The surface this nanobody covered was a patch of loops beside a helix, on a putative phosphoglycerate mutase from Pirellulaceae. It offered two tryptophans and a leucine for nonpolar packing, an aspartate for charge pairing, and exposed backbone for hydrogen bonds.

Target sequence: MNTHTLQNRFYVLRHGQSTANEQSLIASSPAVAINDYGLTAAGREQVRRSIASNRDNLGTITRVVTSDFCRTRQTAEIASDLLNAPIQSARELRERFFGSWDEQSNANYQTVWDADAQDASHQLWGVESVQSVSKRMLGFLREIDLASEGKTYLFVSHGDPLQILITAFAGKDLRHHQQIRSLETAEIRSLA

Starting nanobody: EVQLVESGGGLVQTGGSLRLSCTASGSISSIKGMGWYRQVPGTQYELVAGIINTGNAHYEDSVKGRFTISRDNAKNTLYLQMNSLKPEDTGMYYCAGLDARDKKLSWGQGTQVTVSS

Computed backbone of the complex, before any changes:
Amino acid sequence: MNTHTLQNRFYVLRHGQSTANEQSLIASSPAVAINDYGLTAAGREQVRRSIASNRDNLGTITRVVTSDFCRTRQTAEIASDLLNAPIQSARELRERFFGSWDEQSNANYQTVWDADAQDASHQLWGVESVQSVSKRMLGFLREIDLASEGKTYLFVSHGDPLQILITAFAGKDLRHHQQIRSLETAEIRSLA
Amino acid sequence: EVQLVESGGGLVQTGGSLRLSCTASGSISSIKGMGWYRQVPGTQYELVAGIINTGNAHYEDSVKGRFTISRDNAKNTLYLQMNSLKPEDTGMYYCAGLDARDKKLSWGQGTQVTVSS
Repeated sequence: MNTHTLQNRFYVLRHGQSTANEQSLIASSPAVAINDYGLTAAGREQVRRSIASNRDNLGTITRVVTSDFCRTRQTAEIASDLLNAPIQSARELRERFFGSWDEQSNANYQTVWDADAQDASHQLWGVESVQSVSKRMLGFLREIDLASEGKTYLFVSHGDPLQILITAFAGKDLRHHQQIRSLETAEIRSLA
Repeated sequence: EVQLVESGGGLVQTGGSLRLSCTASGSISSIKGMGWYRQVPGTQYELVAGIINTGNAHYEDSVKGRFTISRDNAKNTLYLQMNSLKPEDTGMYYCAGLDARDKKLSWGQGTQVTVSS
């Protein structure tokens, strides 16, 4: 059961396939990923198809709100064009920082998730804690929701932040954010 | 369950050096990633340096170029070489890691580093 009541509708969108996904790398640092690791050609097509197949469910989108990473900005530009909605950038929607694992094989996400399952506040290897990600993601959602009513927003972000947001919004244990069905690249999901 | 014990802390003057050691009770080779963390009383701990099994290291900005993290699997030991120490490096230093075999998170008890002006 949803533990929060929203005045607006929110959809979330994970960015399309990026060159980091294609290379099986973790790309989590703003220093690199703001300008690098953009969408592949396949990733752009994923986003177009995802928007098209969800258009009726989405209705009129008031604003596309996006992480400032290259791959999320490019995803948001496609969504904005197809949905005729303006773009807003929000650092609160950034990818979770993975510390020493940045630019390493994405097979190592499981090592971080195993630690998450034991301690949602851990910052091992310099990772951004699940608690910190939840605070910024859920806090931003509430800030946007309180500023309007009857509007529809599309949040463009990344796998881990969206998994954590969905978990936090549902009032579930943050340690287990990976127990929610994983968002695929370019997947749109209703938050509410 | 792997237990971690830190040593090598102490009192040192500004500009000095210390080498911290973290020794594991079991095989350190099963610990996929390890790191050194520090805490000033009344604050949250912060990463000082992390190292993963491929040798890739990550350092907090304020220690880059002064500190070097390394691990020696044969000796079951993680090291932190701290050079050009400053008073702001003062704090309790902990090592921590995740054992890939049982997925248990382990922390040491800490070793105090005090840098006098």

At the start, the binder's CDR1 lay against target Trp101, Thr111 and Trp125, and its CDR2 followed the loop around target Ser100. CDR3 reached the helix carrying target Asp114, while framework residues met target Leu124 through Gly126.

All structures and binding outcomes here were computed, and none was measured. Each variant edited the binder and was compared with the parent, the best design up to that point. Numbering is sequential along each chain and follows no antibody scheme.

## Variant 1: positions 56 and 98

Asn56His + Leu98Asn was predicted to bind far more weakly. Binder Asn56 had hydrogen-bonded to the backbone of target Ser100, while binder Leu98 rested against target Thr111, Ala115 and Trp125. No reliable pose emerged. A polar amide plausibly suited that largely nonpolar patch poorly, though either edit could have been responsible.

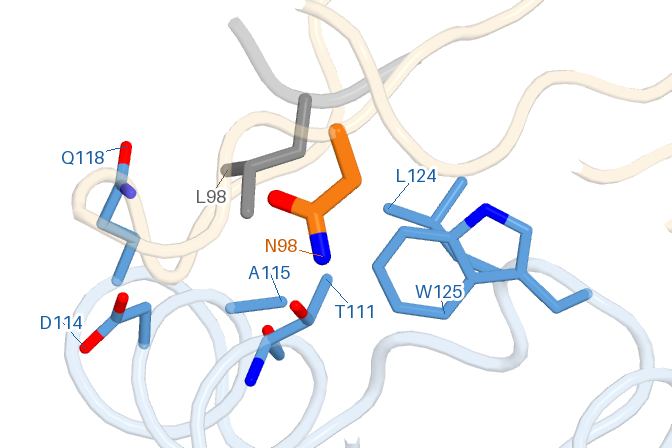
Leu98Asn near target Thr111, Ala115 and Trp125, with the old side chain gray, the new one orange and target residues blue. These views use one predicted model apiece and draw its polar contacts as dashes; the discussion ignores those that don't recur across predictions.

## Variant 2: positions 52, 98 and 103

With Ile52Thr + Leu98Asn + Lys103His, the nanobody was predicted to bind much more weakly, and its placement was uncertain. Binder Ile52 had contacted target Trp101 and Gln104, and binder Lys103 had formed a salt bridge with target Asp114. Threonine and asparagine offer less nonpolar surface, and a mostly neutral histidine would probably lose the charge pairing.

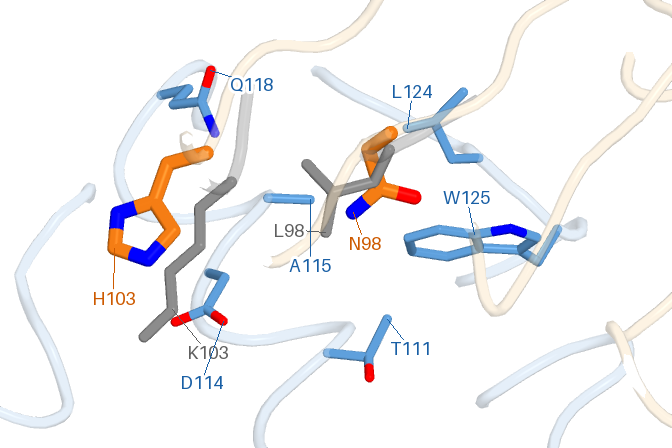
Leu98Asn + Lys103His beside target Asp114, Gln118 and Trp125.

## Variant 3: positions 33 and 52

Gly33Tyr + Ile52Thr was also predicted to bind far more weakly, with no dependable pose. The backbone of binder Gly33 had hydrogen-bonded to target Trp125. A bulky ring may have obstructed that approach, or threonine may have thinned the packing against target Trp101.

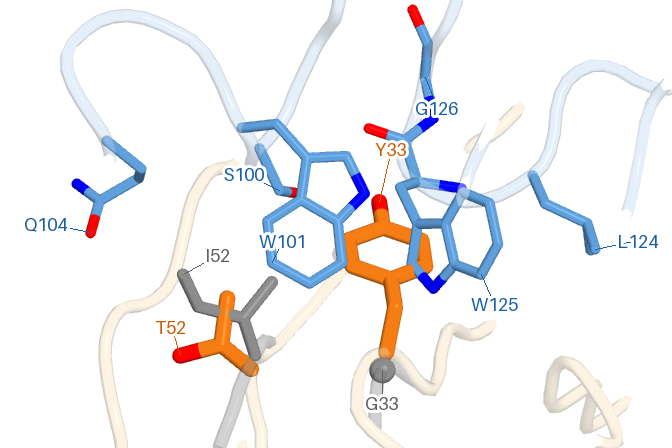
Gly33Tyr + Ile52Thr near target Trp101, Gln104 and Trp125.

## Variant 4: positions 34, 98 and 102

Met34Ser + Leu98Phe + Asp102Glu was predicted to bind more tightly and became the parent. Binder Phe98 kept leucine's partners and added target Asp114 and Leu124, suggesting that the broader ring better spanned helix and loop.

Before and after, binder position 34 only grazed target Trp125, and position 102 made no lasting contact. Backbone hydrogen bonds from binder Gly33 to target Trp125 and from binder Leu105 to target Gln118 were lost. The ring offered the likeliest explanation, but it was not tested alone.

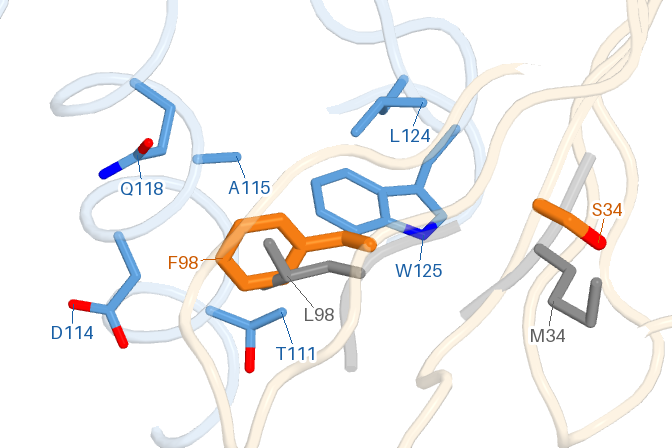
Leu98Phe + Met34Ser with target Asp114, Ala115, Leu124 and Trp125.

## Variant 5: positions 97, 98 and 105

Carrying Gly97Thr + Phe98Met + Leu105Met, the binder was predicted to bind far more weakly and could not be placed reliably. All three original residues had touched target Leu124, the glycine only lightly. Flexible methionines may have packed less firmly there, or the branched threonine may have distorted the base of CDR3.

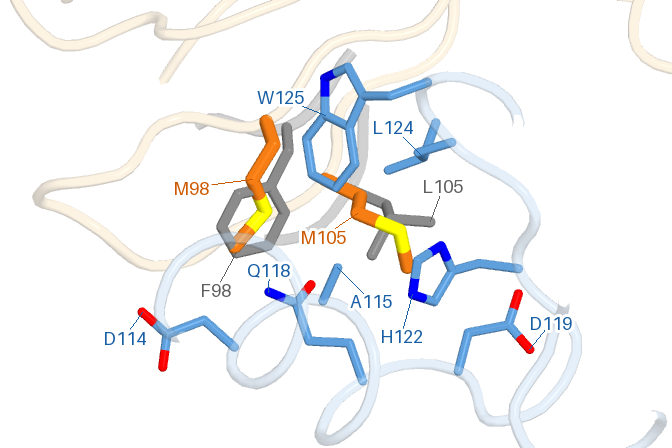
Phe98Met + Leu105Met around target Asp119, Leu124 and Trp125.

## Variant 6: positions 32 and 33

Lys32Gly + Gly33Pro was predicted to bind far more tightly, and both edits were carried forward. Binder Lys32 had leaned on target Thr111, and binder Gly33 had brushed target Trp125, yet neither replacement made steady contact. Elsewhere, binder Ser34 settled against target Trp125, while binder His58 left target Gly126.

These contacts did not readily explain so large a gain. Glycine permits unusual backbone angles and proline restricts them, so the pair may have reshaped CDR1.

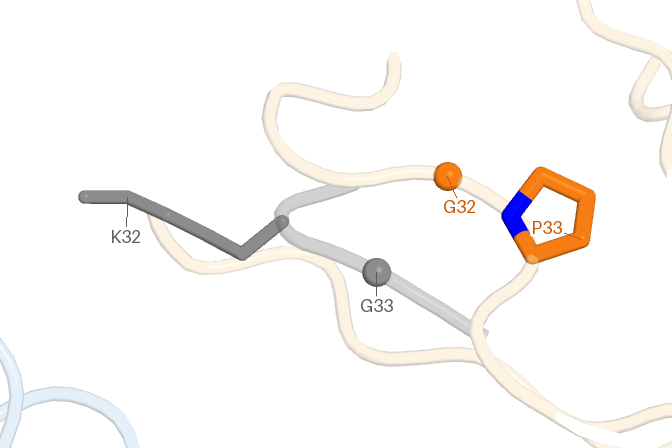
Lys32Gly + Gly33Pro, with no target residue near enough to be drawn.

## Variant 7: positions 50, 51 and 98

After Gly50Tyr + Ile51Val + Phe98Tyr, the nanobody was predicted to bind much more weakly and lacked a clear pose. Binder Gly50 and Ile51 had both hydrogen-bonded through their backbones to target Ser100. A ring at position 50 could have crowded that arrangement, while the added hydroxyl at 98 may have fitted poorly near target Ala115 and Leu124.

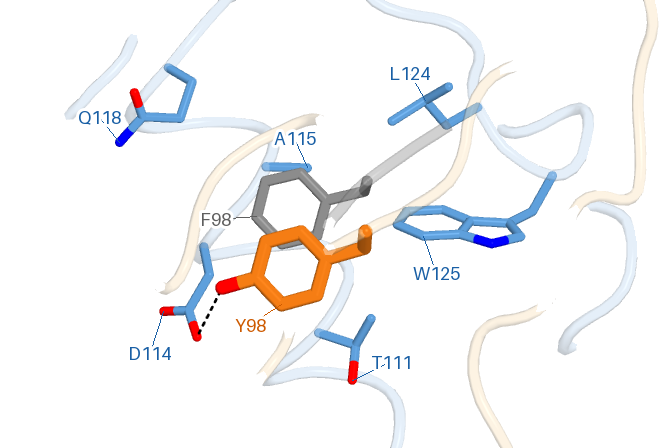
Phe98Tyr among target Asp114, Ala115, Leu124 and Trp125.

## Variant 8: positions 31, 52 and 98

Ile31Leu + Ile52Phe + Phe98Trp was predicted to bind far more weakly. All three parent side chains had nestled against target Trp125. Reshaping one and enlarging two may have overfilled the space around it, although there was no trustworthy pose to confirm this.

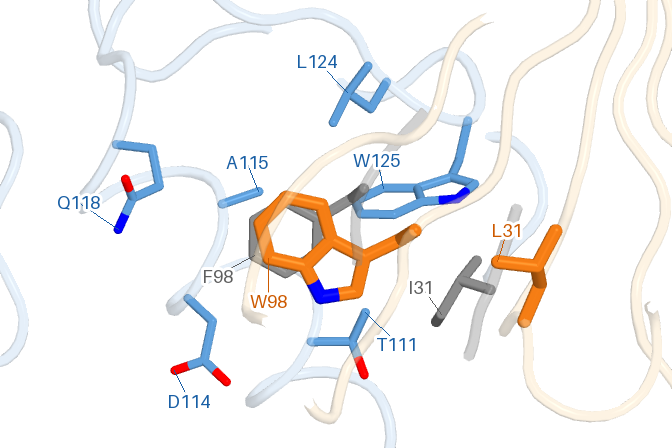
Phe98Trp + Ile31Leu beside target Thr111, Leu124 and Trp125.

## Variant 9: positions 34, 51 and 98

The combination Ser34Trp + Ile51Ser + Phe98Trp was predicted to bind much more weakly, leaving the pose unresolved. Binder Ser34 and Phe98 had both lain against target Trp125, where two new indole rings might have competed for room. Serine at binder position 51 may also have loosened the strand facing target Ser100.

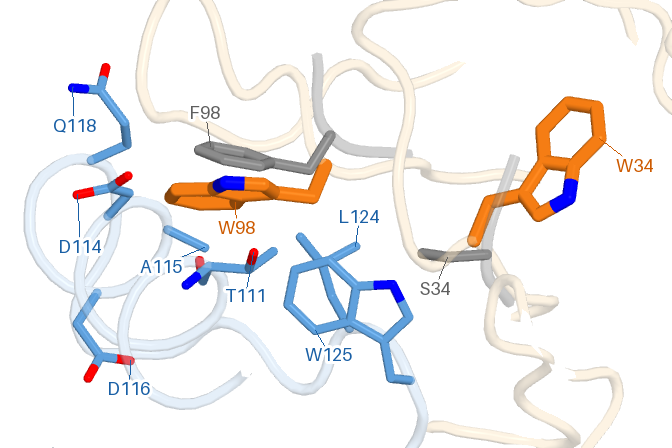
Phe98Trp + Ser34Trp near target Ala115, Leu124 and Trp125.

## Variant 10: positions 50 and 51

Gly50Asn + Ile51Val gave a binder predicted to bind far more weakly, without a convincing pose. Both positions had reached target Ser100 through backbone atoms, which the edits retained. The strand's shape or spacing may therefore have depended on glycine, though the valine could also have contributed.

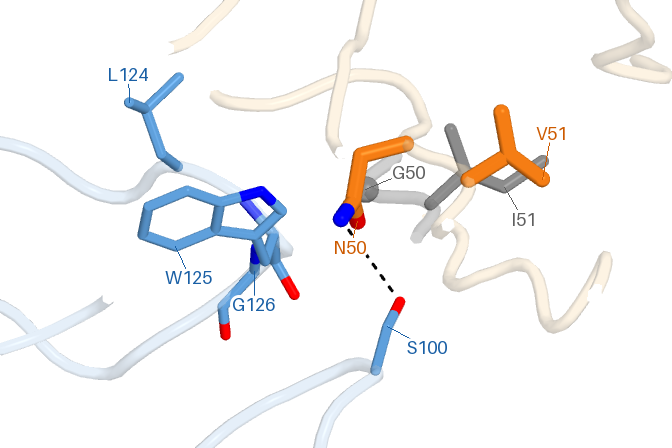
Gly50Asn + Ile51Val with target Ser100, Trp125 and Gly126.

## Variant 11: positions 34 and 105

With Ser34Thr + Leu105Arg, the design was predicted to bind much more weakly, and its new contacts could not be established. Binder Leu105 had sat against target Gln118, His122 and Leu124, where a long, charged arginine may have been hard to accommodate. Threonine also added a branch at a position facing target Trp125.

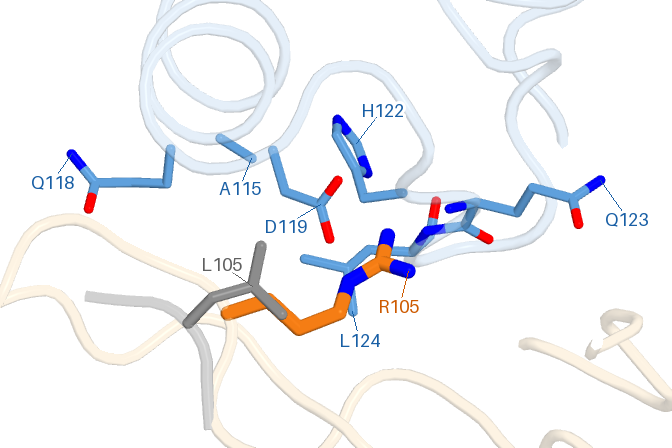
Leu105Arg beside target Gln118, His122 and Leu124.

## Variant 12: positions 34, 98 and 105

Ser34Ala + Phe98Leu + Leu105Arg was predicted to bind far more weakly and yielded no reliable placement. It repeated the arginine while removing a hydroxyl and an aromatic ring from beside target Trp125. Leucine at 98 had supported an interface in the starting design, so that reversal seemed unlikely to be the whole cause.

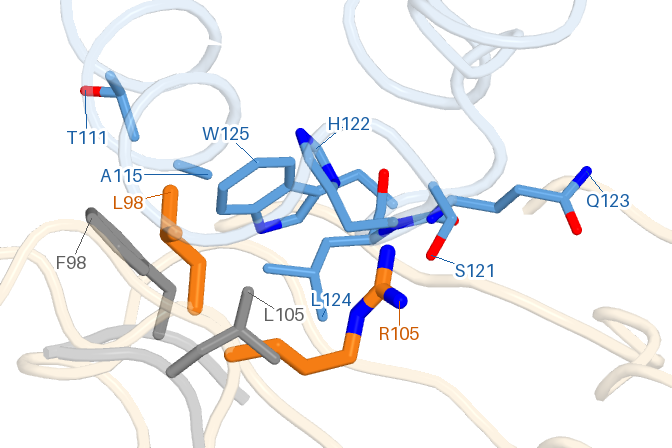
Leu105Arg + Phe98Leu near target Ala115, His122, Leu124 and Trp125.

## Variant 13: positions 34 and 54

Given Ser34Pro + Thr54Leu, the nanobody was predicted to bind much more weakly, with no settled pose. Binder Thr54 had made no consistent target contact, which pointed suspicion at position 34. Proline lacks a backbone NH and could have disturbed the strand next to target Trp125.

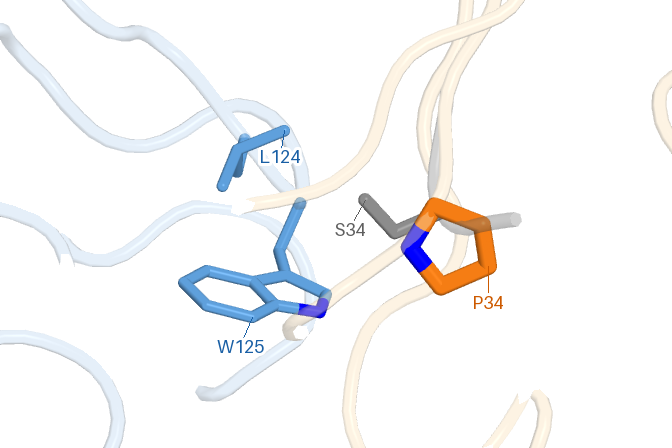
Ser34Pro next to target Leu124 and Trp125.

## Variant 14: positions 100 and 105

Ala100Thr + Leu105Ala was predicted to bind more tightly and replaced the parent. Binder Thr100 lightly touched target Thr111, where alanine had made no steady contact. Binder Ala105 gave up leucine's packing and only skimmed target Leu124.

Elsewhere, binder Pro33 and Tyr37 gained hydrogen bonds to target Trp125, and binder Phe98 regained target Thr111, although binder Lys103 lost its backbone bond to target Gln118. Trimming the leucine may have let the nanobody settle differently, but neither edit was isolated.

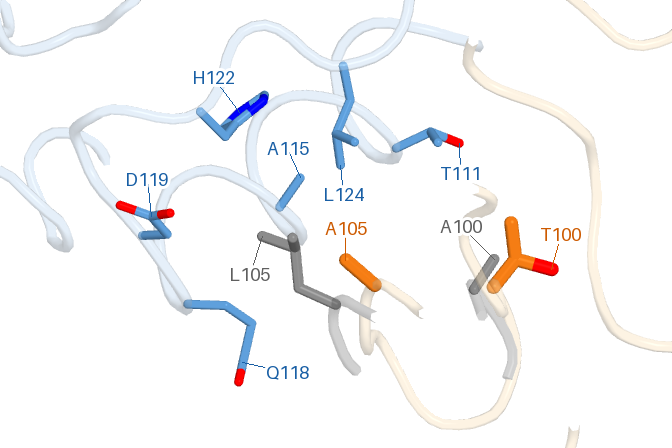
Leu105Ala + Ala100Thr with target Thr111, Gln118 and Leu124.

## Variant 15: positions 34 and 50

Ser34Arg + Gly50Ser was predicted to bind far more weakly. Binder Ser34 had pressed against target Leu124 and Trp125, pairing backbones with the latter, whereas arginine held no steady contact.

Binder Ser50 kept its backbone bond and added hydrogen bonds to target Ser100 and Trp125. However, binder Pro33 and Ile52 lost their hold on target Trp125, and binder Ile51 lost its bond to target Ser100. The local gains apparently could not offset the wider disruption.

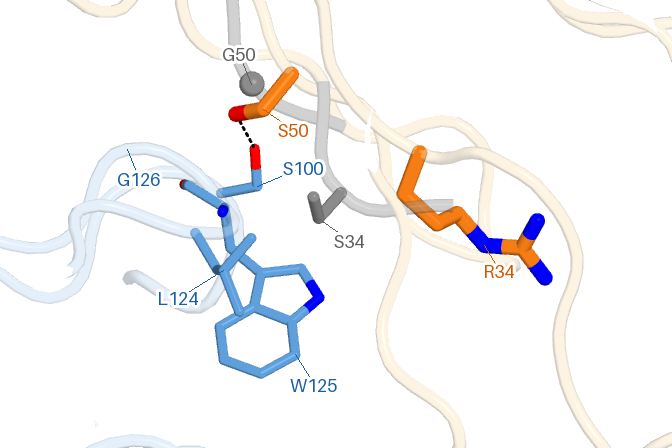
Gly50Ser + Ser34Arg around target Ser100, Leu124 and Trp125.

## The resulting design

Variant 14 was the best overall and was predicted to bind far more tightly than the start, with a confidently modelled interface. It carried Lys32Gly + Gly33Pro + Met34Ser + Leu98Phe + Ala100Thr + Asp102Glu + Leu105Ala.

Final sequence: EVQLVESGGGLVQTGGSLRLSCTASGSISSIGPSGWYRQVPGTQYELVAGIINTGNAHYEDSVKGRFTISRDNAKNTLYLQMNSLKPEDTGMYYCAGFDTREKKASWGQGTQVTVSS

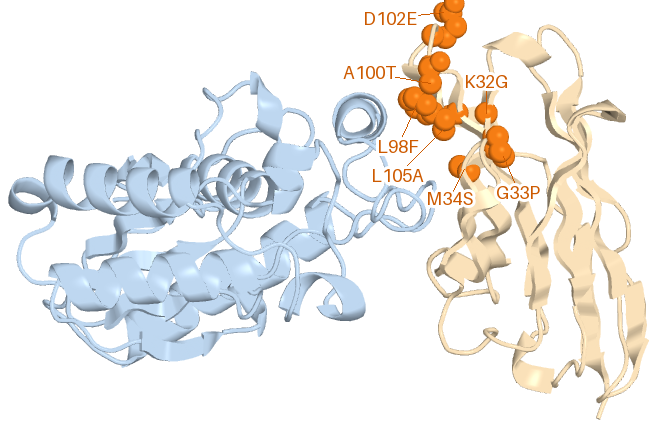
The whole final complex, with the target pale blue, the binder pale orange and side chains that differ from the start as orange spheres.

## What this target wanted

The predictions favored a binder gathered around target Trp125. Binder Phe98 bridged that residue and the helix, Ser34 paired with its backbone, and Pro33 and Tyr37 supplied further hydrogen bonds. A second anchor formed at target Ser100, held by the backbones of binder Gly50, Ile51, Asn56 and His58, with the aliphatic Ile52 touching both target tryptophans. Binder Leu47 and Lys103 added packing against target Gly126 and Asp114, respectively.

On the binder, the computed preference was for a Gly-Pro pair at 32 and 33, serine at 34, glycine at 50, a plain phenyl ring at 98, and a small side chain at 105 alongside Thr100. The predictions argued against replacing Ser34 or Gly50, putting asparagine or larger rings at 98, and using methionine or arginine at 105. Because every variant combined edits, these were patterns across designs, and no single substitution was judged alone.